# An antibody Fv against a CopC domain-containing protein

The starting design was an antibody Fv set against a face of a CopC domain-containing protein from Pseudomonadota, formed mostly by strands. All structures and binding effects here came from computation, not measurement. Each chain is numbered sequentially, rather than by an antibody convention.

Target: MPTNRTLLTISAVAAALLAGTAAQAHSKLVASTPAANATVAAPARLELRYDEKLSPKSRVELFMTAAPGKAAGSPMPIGVATTLGGDARTLITKPQKPLARGSYLIAWHAIATDGDRTDGTVRFVVR

Starting design: VH: EVQLVESGGGLVQPGGSLRLSCAASGFTFSSYKMNWVRQAPGKGLEWVANIRRSDGLAYYVDSVRGRFTISRDNAKNSLYLQMNSLRAEDTAVYYCARLPRYYSSSSDNGRDYWGQGTLVTVSS VL: DIQMTQSPSTLSASVGDRVTITCRASQSIDDELAWYQQKPRKAPKLLIYKADTLQSGVPSRFSGSGSGTEFTLTISSLQPDDFATYYCQQQYFTLLTFGGGTKVEIK

Backbone model:
């Protein structure tokens, strides 16, 4: 009887402070899962956490930018659904289909409760 | 006064290549996302591509992905569209455009600017 | 992919008529919809942005409404200068999409 103790490596990639956002004045991305430029197993969801509360009008888009081992090309949209987490500071994004191996780009659009919009990106790789 | 002036259109055979240019003036070009929009003769508008101001990240309509490359030179206030593997259905007037954005700290309060267009004809 | 469906594709009307043009998005785009007017051999011109906000200098006979997936452009009393083709455009998603256009012709 092999007890598959699947050590789910909850090495959700450590949250990393991101510097890749466009020059924005408000709503700062303070952590992402996957972390910027991380290589991870296919995540079932993406999480983006911000330094202030967001409007539920905030959204996230996902693109595949390269097949495994290939240079980045034109981004191809991937279907996702986004919800605002219970703290109103986290955008939780679920791909509609499991993510294939390859390079990905998250394009995020944070809208603060006062209507200010901040845009940015996070890149990661699925192994 | 904002001006966008396209050039580089012309007649080209299928499978050929062409490079469009857009000279911008009257605004801080490096601060704005820029777009190409095309219109086939007698047809509607189709967005083709855009490019972000700072990191050059570019997005394309599916029908041109892998064949067209948008680029910019902020020092020259210029936008480009390299079109490869051209097809008859790429025949259109190509517009350079700065399209509106709607958010509170933006100077883009719904303003749009378009060039006059440059015609690309892909025909044997 | 977001599809933007305009109806009707062609509309015949007389000066003074009230004209309504509809645009449907295949997914919610909140209020991030623009309306453009285009005359033959001219670049498009923005009329309305954010679904219902008139661009500066656009006559008040133009109005827009809607949110989510359903949007309308209304011309309350059609004028000779209004015979043109009208396009909606979503700017909610990174890949932009125009509607197919509505040509408004003299009856």
């Amino acid at each position: 009887m092999p007890t598959n103790r699947t050590l789910l490596t909850i090495s959700a990639v450590a949250a990393a402070l991101l510097a890749g956002t466009a020059a924005q004045a408000h709503s700062k991305l303070v952590a992402s899962t996957p972390a910027a430029n991380a290589t991870v197993a296919a995540p079932a969801r993406l999480e983006l956490r911000y330094d202030e509360k967001l409007s539920p009008k905030s959204r996230v888009e996902l693109f595949m930018t390269a097949a495994p081992g290939k240079a980045a090309g034109s981004p191809m949209p991937i279907g996702v659904a986004t919800t605002l987490g219970g703290d109103a500071r986290t955008l939780i994004t679920k791909p509609q289909k499991p993510l294939a191996r390859g390079s990905y780009l998250i394009a995020w659009h944070a809208i603060a409760t006062d209507g200010d919009r901040t845009d940015g990106t996070v890149r990661f790789v699925v192994r | 006064e904002v001006q966008l002036v396209e050039s580089g259109g012309g007649l080209v055979q299928p499978g050929g290549s062409l490079r469009l240019s857009c000279a911008a003036s009257g605004f801080t070009f490096s601060s704005y996302k820029m777009n190409w929009v095309r219109q086939a003769p007698g047809k509607g508008l189709e967005w083709v591509a855009n490019i972000r101001r700072s990191d050059g990240l570019a997005y394309y309509v599916d029908s041109v992905r892998g064949r067209f490359t948008i680029s910019r030179d902020n020092a020259k206030n210029s936008l480009y569209l390299q079109m490869n593997s051209l097809r008859a259905e790429d025949t259109a007037v190509y517009y350079c455009a700065r399209l509106p954005r709607y958010y509170s700290s933006s100077s883009d309060n719904g303003r749009d600017y378009w060039g006059q267009g440059t015609l690309v004809t892909v025909s044997s | 992919d977001i599809q933007m469906t305009q109806s009707p594709s062609t509309l015949s009307a007389s000066v003074g008529d009230r004209v309504t043009i509809t645009c449907r998005a295949s997914q919610s785009i909140d209020d991030e919809l623009a309306w453009y007017q285009q005359k033959p051999r001219k670049a498009p011109k923005l009329l309305i942005y954010k679904a219902d906000t008139l661009q500066s200098g656009v006559p008040s006979r133009f109005s827009g409404s809607g949110s989510g997936t359903e949007f309308t452009l209304t011309i309350s009393s059609l004028q000779p200068d209004d015979f043109a083709t009208y396009y909606c455009q979503q700017q909610y998603f990174t890949l932009l999409t125009f509607g197919g256009g509505t040509k408004v012709e003299i009856k």

Light-chain CDR-L3 lay along the target's Arg59, Glu61 and Phe63, while acidic CDR-L1 residues paired with its Lys57, Arg59 and Arg117. Heavy-chain CDR-H2 and nearby framework covered the target's Phe63, Ser74, Pro75 and Leu105, and CDR-H3 reached its Arg117. Each round was compared with the reference, the best design up to that point.

## The CDR3 loops

Round 1 combined heavy-chain Y103H with light-chain T94Q. Tyr103 had rested on the target's Arg117, while Thr94 had packed on its Phe63 and hydrogen-bonded to its Glu61. The variant was predicted to bind far more weakly. No reliable pose emerged, so neither replacement could be singled out.

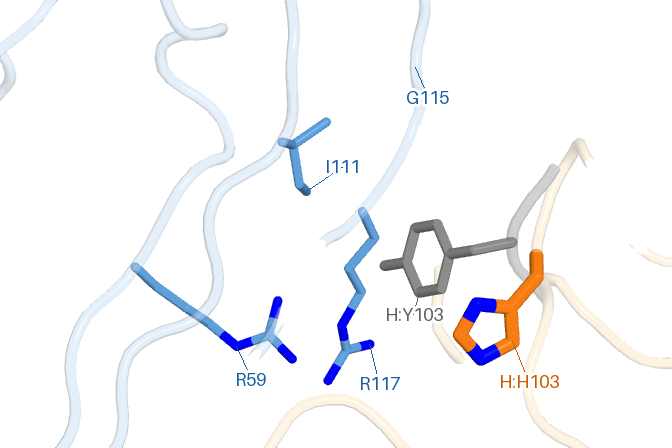
Heavy-chain Y103H near the target's Arg59, Ile111 and Arg117, with the old side chain gray, the new one orange and target residues blue. The close-ups each come from a single predicted structure, whose polar contacts are dashed; some don't hold up in repeat predictions, and the text doesn't count them.

Round 2 tried heavy-chain Y103I and light-chain T94M at the same contacts. These too were predicted to impair binding severely, leaving the pose uncertain. Methionine lacks threonine's hydroxyl and isoleucine lacks tyrosine's flat ring, and either loss could have mattered.

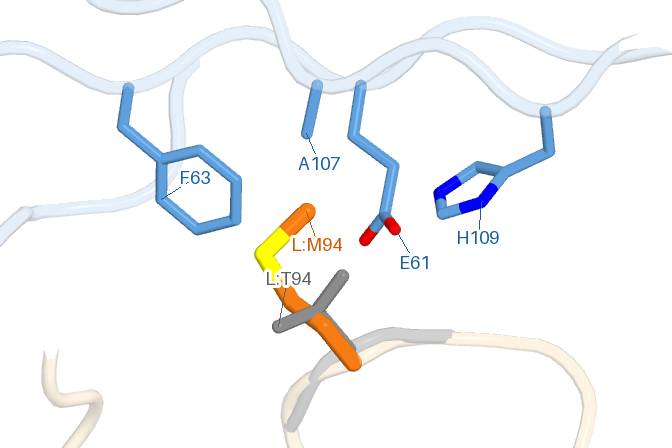
Light-chain T94M near the target's Glu61, Phe63, Ala107 and His109.

Round 3 made light-chain Y92S and F93P. Tyr92 had packed on the target's Arg59 and hydrogen-bonded to it through the backbone, and Phe93 had lain against the target's Glu61. Predicted binding was far weaker, with no dependable pose. Two rings were gone, and proline may have distorted a loop that bound partly through its backbone.

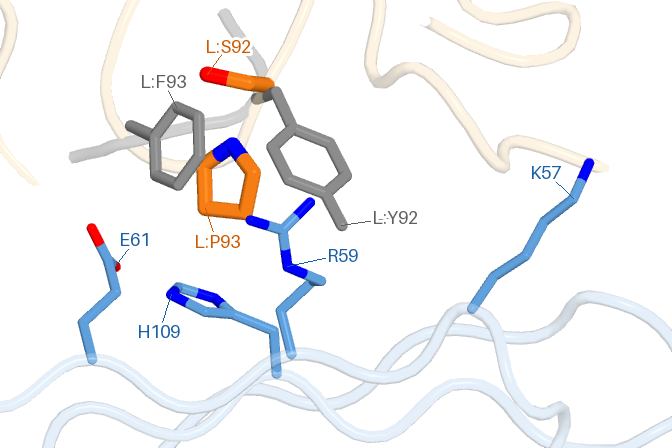
Light-chain Y92S and F93P near the target's Lys57, Arg59, Glu61 and His109.

## The heavy-chain loops around the target's Arg117

Round 4 introduced heavy-chain R52K and R101K. Arg52 had grazed the target's Thr121, and Arg101 had no lasting contact. Predicted binding was essentially unchanged, and the reference stayed. Lys52 made no stable contact, while Lys101 formed a salt bridge with the target's Asp119. Light-chain Lys50 also came near the target's Arg117, and that repulsion may have offset any gain.

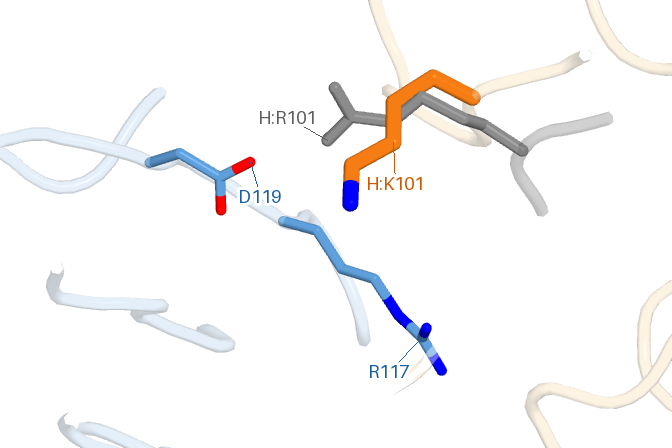
Heavy-chain R101K near the target's Arg117 and Asp119.

Round 5 paired heavy-chain K33N, at a position without stable target contact, with heavy-chain Y103F, at the ring resting on the target's Arg117. The variant was predicted to bind more tightly and became the reference. Phe103 packed on the target's Arg59, His109 and Ile111, perhaps because a ring without a hydroxyl was easier to bury. Asn33 made no lasting contact, though an indirect contribution remained possible.

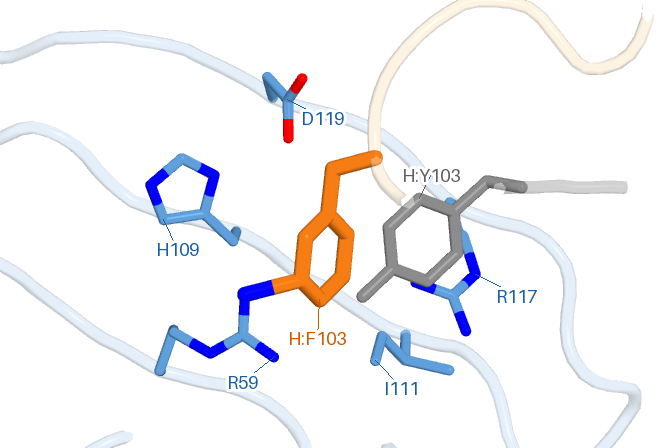
Heavy-chain Y103F near the target's Arg59, His109, Ile111, Arg117 and Asp119.

Round 6 brought together heavy-chain L57V and Y102W and light-chain Y92F. Leu57 had been brushing the target's Pro75, Leu105 and Arg123, Tyr102 packing on its Arg117, and Tyr92 on its Arg59. The variant was predicted to bind about as tightly and was not kept. Val57 touched only lightly, Trp102 spanned both the target's Arg59 and Arg117, and Phe92 still packed on that Arg59, suggesting that the hydroxyl at light-chain 92 was dispensable.

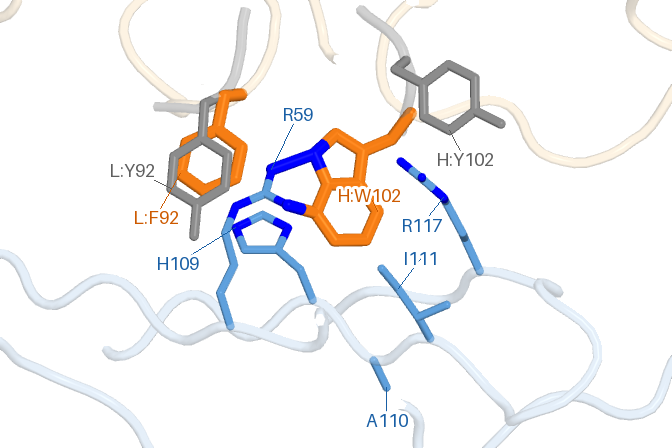
Heavy-chain Y102W and light-chain Y92F near the target's Arg59, His109, Ile111 and Arg117.

Round 7 tried heavy-chain Y102W again, now with heavy-chain S54K and light-chain Q91Y. Of the old residues, only Tyr102 had held a steady contact, with the target's Arg117. The trio was predicted to improve binding and was carried forward. Trp102 covered the target's Arg59, His109, Ile111 and Arg117, with a backbone hydrogen bond to the last. Its broad ring plausibly suited this patch, but it had brought no net gain in round 6, so Lys54 or Tyr91 may have helped without contacting the target.

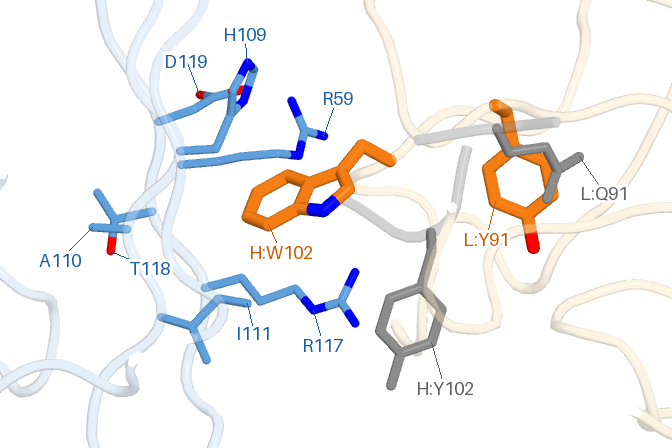
Heavy-chain Y102W and light-chain Q91Y near the target's Arg59, His109, Ile111, Arg117 and Asp119.

## The stretch from the target's Lys57 to Phe63

Round 8 made light-chain Y92N and T94Q, replacing the ring on the target's Arg59 and the threonine at its Glu61 and Phe63. Binding was predicted to be far weaker, and the complex could not be modelled reliably. Both amides can form hydrogen bonds, but they probably could not reproduce the fit of a ring and a short, branched side chain.

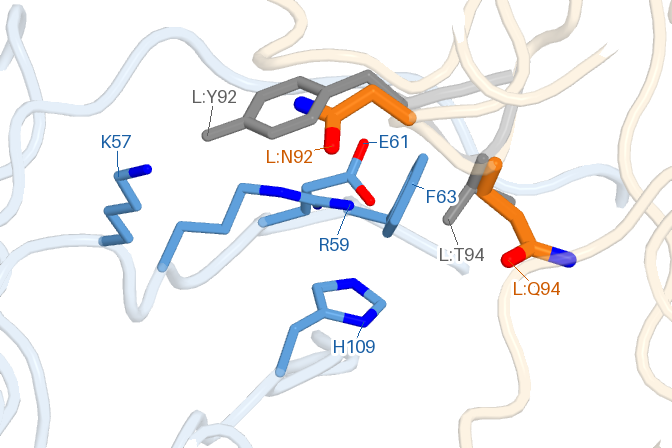
Light-chain Y92N and T94Q near the target's Lys57, Arg59, Glu61 and Phe63.

In round 9, heavy-chain Y59N replaced a ring on the target's Phe63 and Pro75, and light-chain F93D replaced one on its Glu61. The pair was predicted to impair binding greatly, and no clear pose remained. Asparagine offers little surface to a hydrophobic patch, and aspartate could have repelled the target's Glu61.

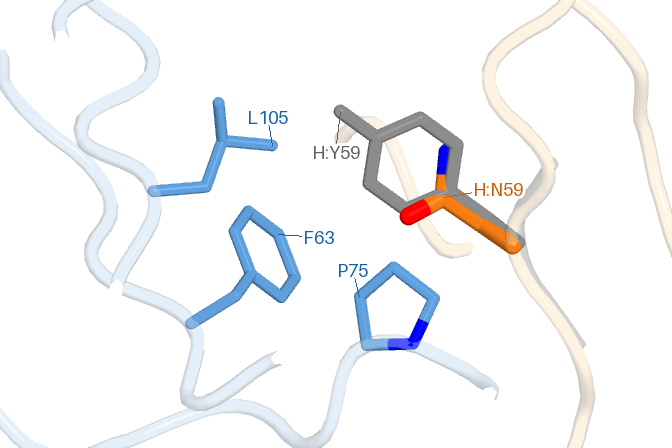
Heavy-chain Y59N near the target's Phe63, Pro75 and Leu105.

Round 10 combined light-chain D30Y and F93P. Asp30 had formed a salt bridge with the target's Lys57, and Phe93 had packed on its Glu61. The variant was predicted to bind much more weakly and lacked a trustworthy pose. Losing the charge pair could have hurt, as could the proline shared with round 3.

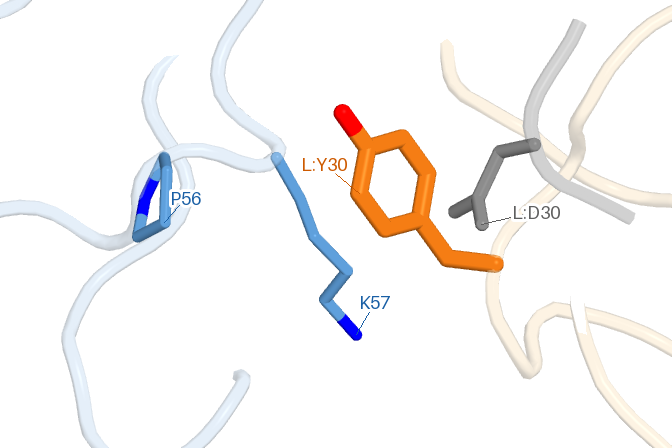
Light-chain D30Y near the target's Pro56 and Lys57.

## CDR-H2 and the target's Leu105

Round 11 made heavy-chain R52W, L57G and A58P. Arg52 had lacked a steady contact, Leu57 had packed on the target's Leu105, and Ala58 had skimmed its Pro75. The variant was predicted to bind more weakly. All three new residues made only glancing contacts, even the bulky Trp52. Glycine gave up the packing on the target's Leu105, and glycine and proline together may have reshaped the loop.

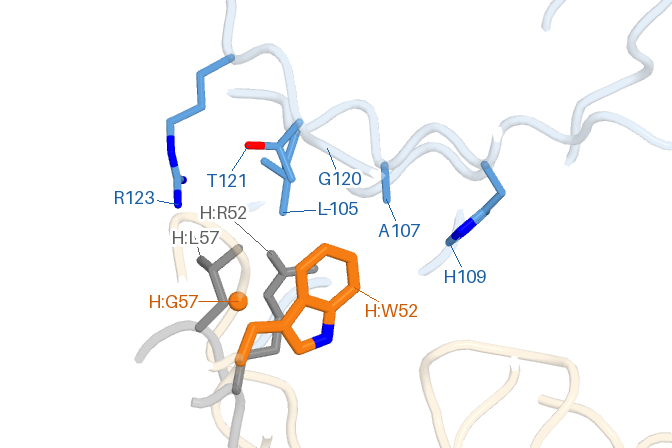
Heavy-chain R52W and L57G near the target's Leu105, Ala107, His109, Thr121 and Arg123.

Round 12 paired heavy-chain L57Y, at the contact with the target's Leu105, with light-chain D31N, where there had been no stable contact. Predicted binding became far weaker. Tyr57 packed on the target's Leu105 and Arg123, but heavy-chain Arg65 lost its hydrogen bond to the target's Pro75 backbone, and heavy-chain Trp102 left the target's Arg59. The larger ring may have displaced the binder, although removing an acid near a basic surface could also have contributed.

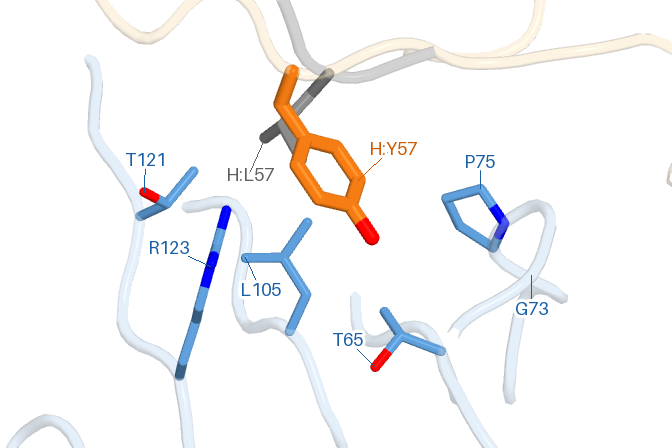
Heavy-chain L57Y near the target's Pro75, Leu105, Thr121 and Arg123.

Round 13 combined heavy-chain L57V, again at the target's Leu105, with heavy-chain P100I, which replaced a proline without steady target contact. This pair was predicted to improve binding and gave the new reference. Val57 kept the packing, and Ile100 made no lasting contact. Heavy-chain Arg52 and Arg53 gained salt bridges to the target's Asp119, and heavy-chain Asp55 a hydrogen bond to its Thr121, although heavy-chain Trp102 and Phe103 each lost an arginine contact. Valine may have let CDR-H2 settle closer, but similar bonds had appeared in round 6 without net benefit, so Ile100 may also have mattered.

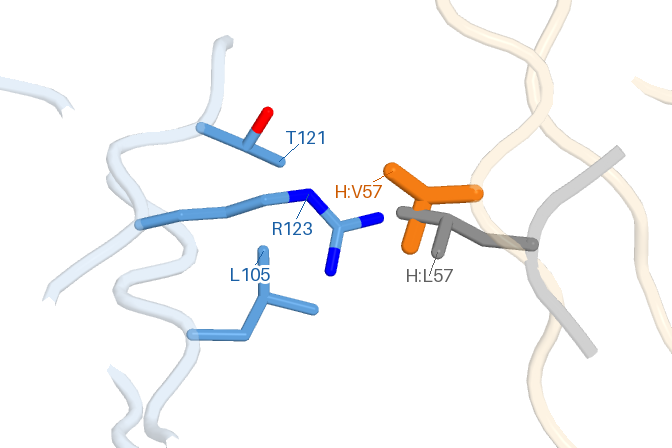
Heavy-chain L57V near the target's Leu105, Thr121 and Arg123.

## Contacts with the target's Arg117, Arg59 and Phe63

Round 14 made heavy-chain S104T and light-chain E32Q. Ser104 had packed on the target's Arg117 and hydrogen-bonded to its backbone, while Glu32 had formed a salt bridge with that arginine. The replacements were predicted to impair binding. Thr104 only grazed the arginine, and Gln32 lost steady contact. Added branching and a lost charge probably loosened the hold on this one residue.

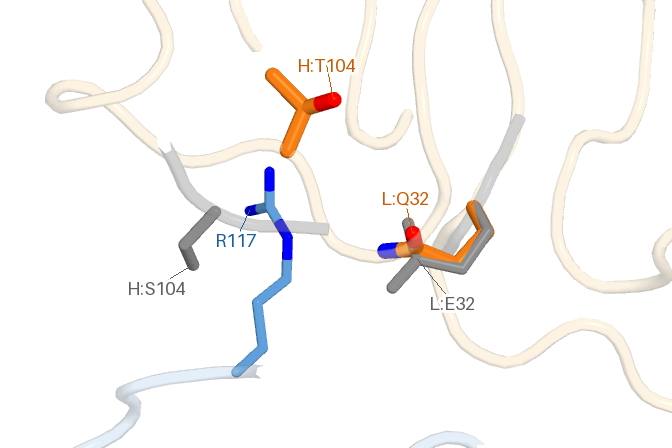
Heavy-chain S104T and light-chain E32Q near the target's Arg117.

Round 15 joined heavy-chain Y59S with light-chain Y92F. Tyr59 had covered the target's Phe63, Pro75 and Leu105, and Tyr92 had engaged its Arg59. The variant was predicted to bind far more weakly, with no settled pose. Since Phe92 had been tolerated in round 6, losing the heavy-chain ring was the likelier cause.

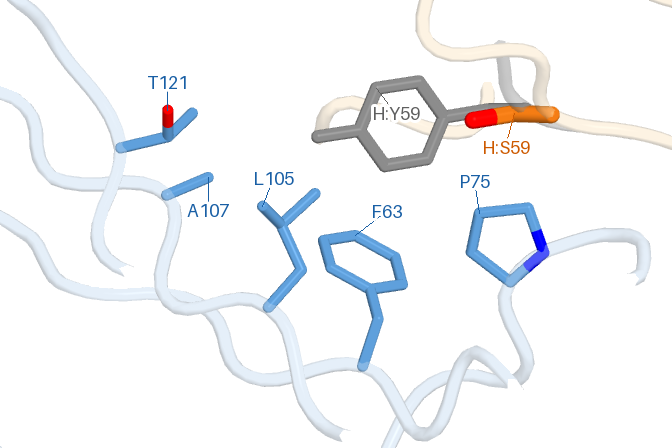
Heavy-chain Y59S near the target's Phe63, Pro75 and Leu105.

## The whole interface

The best design came from round 13 and was predicted to bind far more tightly than the start, in a confidently modelled pose. It carried heavy-chain K33N, S54K, L57V, P100I, Y102W and Y103F, with light-chain Q91Y.

Final design: VH: EVQLVESGGGLVQPGGSLRLSCAASGFTFSSYNMNWVRQAPGKGLEWVANIRRKDGVAYYVDSVRGRFTISRDNAKNSLYLQMNSLRAEDTAVYYCARLIRWFSSSSDNGRDYWGQGTLVTVSS VL: DIQMTQSPSTLSASVGDRVTITCRASQSIDDELAWYQQKPRKAPKLLIYKADTLQSGVPSRFSGSGSGTEFTLTISSLQPDDFATYYCQQYYFTLLTFGGGTKVEIK

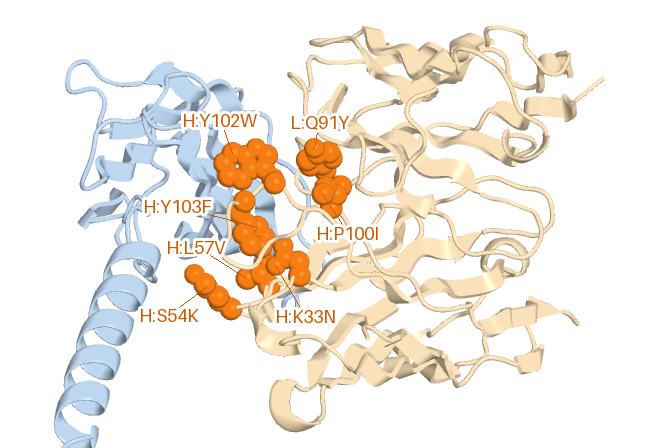
The final complex, with the target pale blue, the binder pale orange and side chains that differ from the start as orange spheres.

The predictions favored aromatic cover: tyrosine at heavy-chain 59 over the target's Phe63, Pro75 and Leu105, tryptophan at heavy-chain 102 over its His109, Ile111 and Arg117, phenylalanine at heavy-chain 103 beside its Asp119, and a ring at light-chain 92 on its Arg59. Compact side chains suited other sites: valine at heavy-chain 57 against the target's Leu105, serine at heavy-chain 104 against its Arg117, and threonine at light-chain 94 against its Glu61. Complementary charges completed the interface, with acids at light-chain 30 and 32 facing the target's Lys57 and Arg117, and arginines at heavy-chain 52 and 53 facing its Asp119.

Because replacements came in groups, these preferences remained inferences. The predictions disfavored variants with small polar residues at heavy-chain 59 or light-chain 92, proline or aspartate at light-chain 93, longer side chains at light-chain 94, glycine or tyrosine at heavy-chain 57, or loss of the acids at light-chain 30 and 32.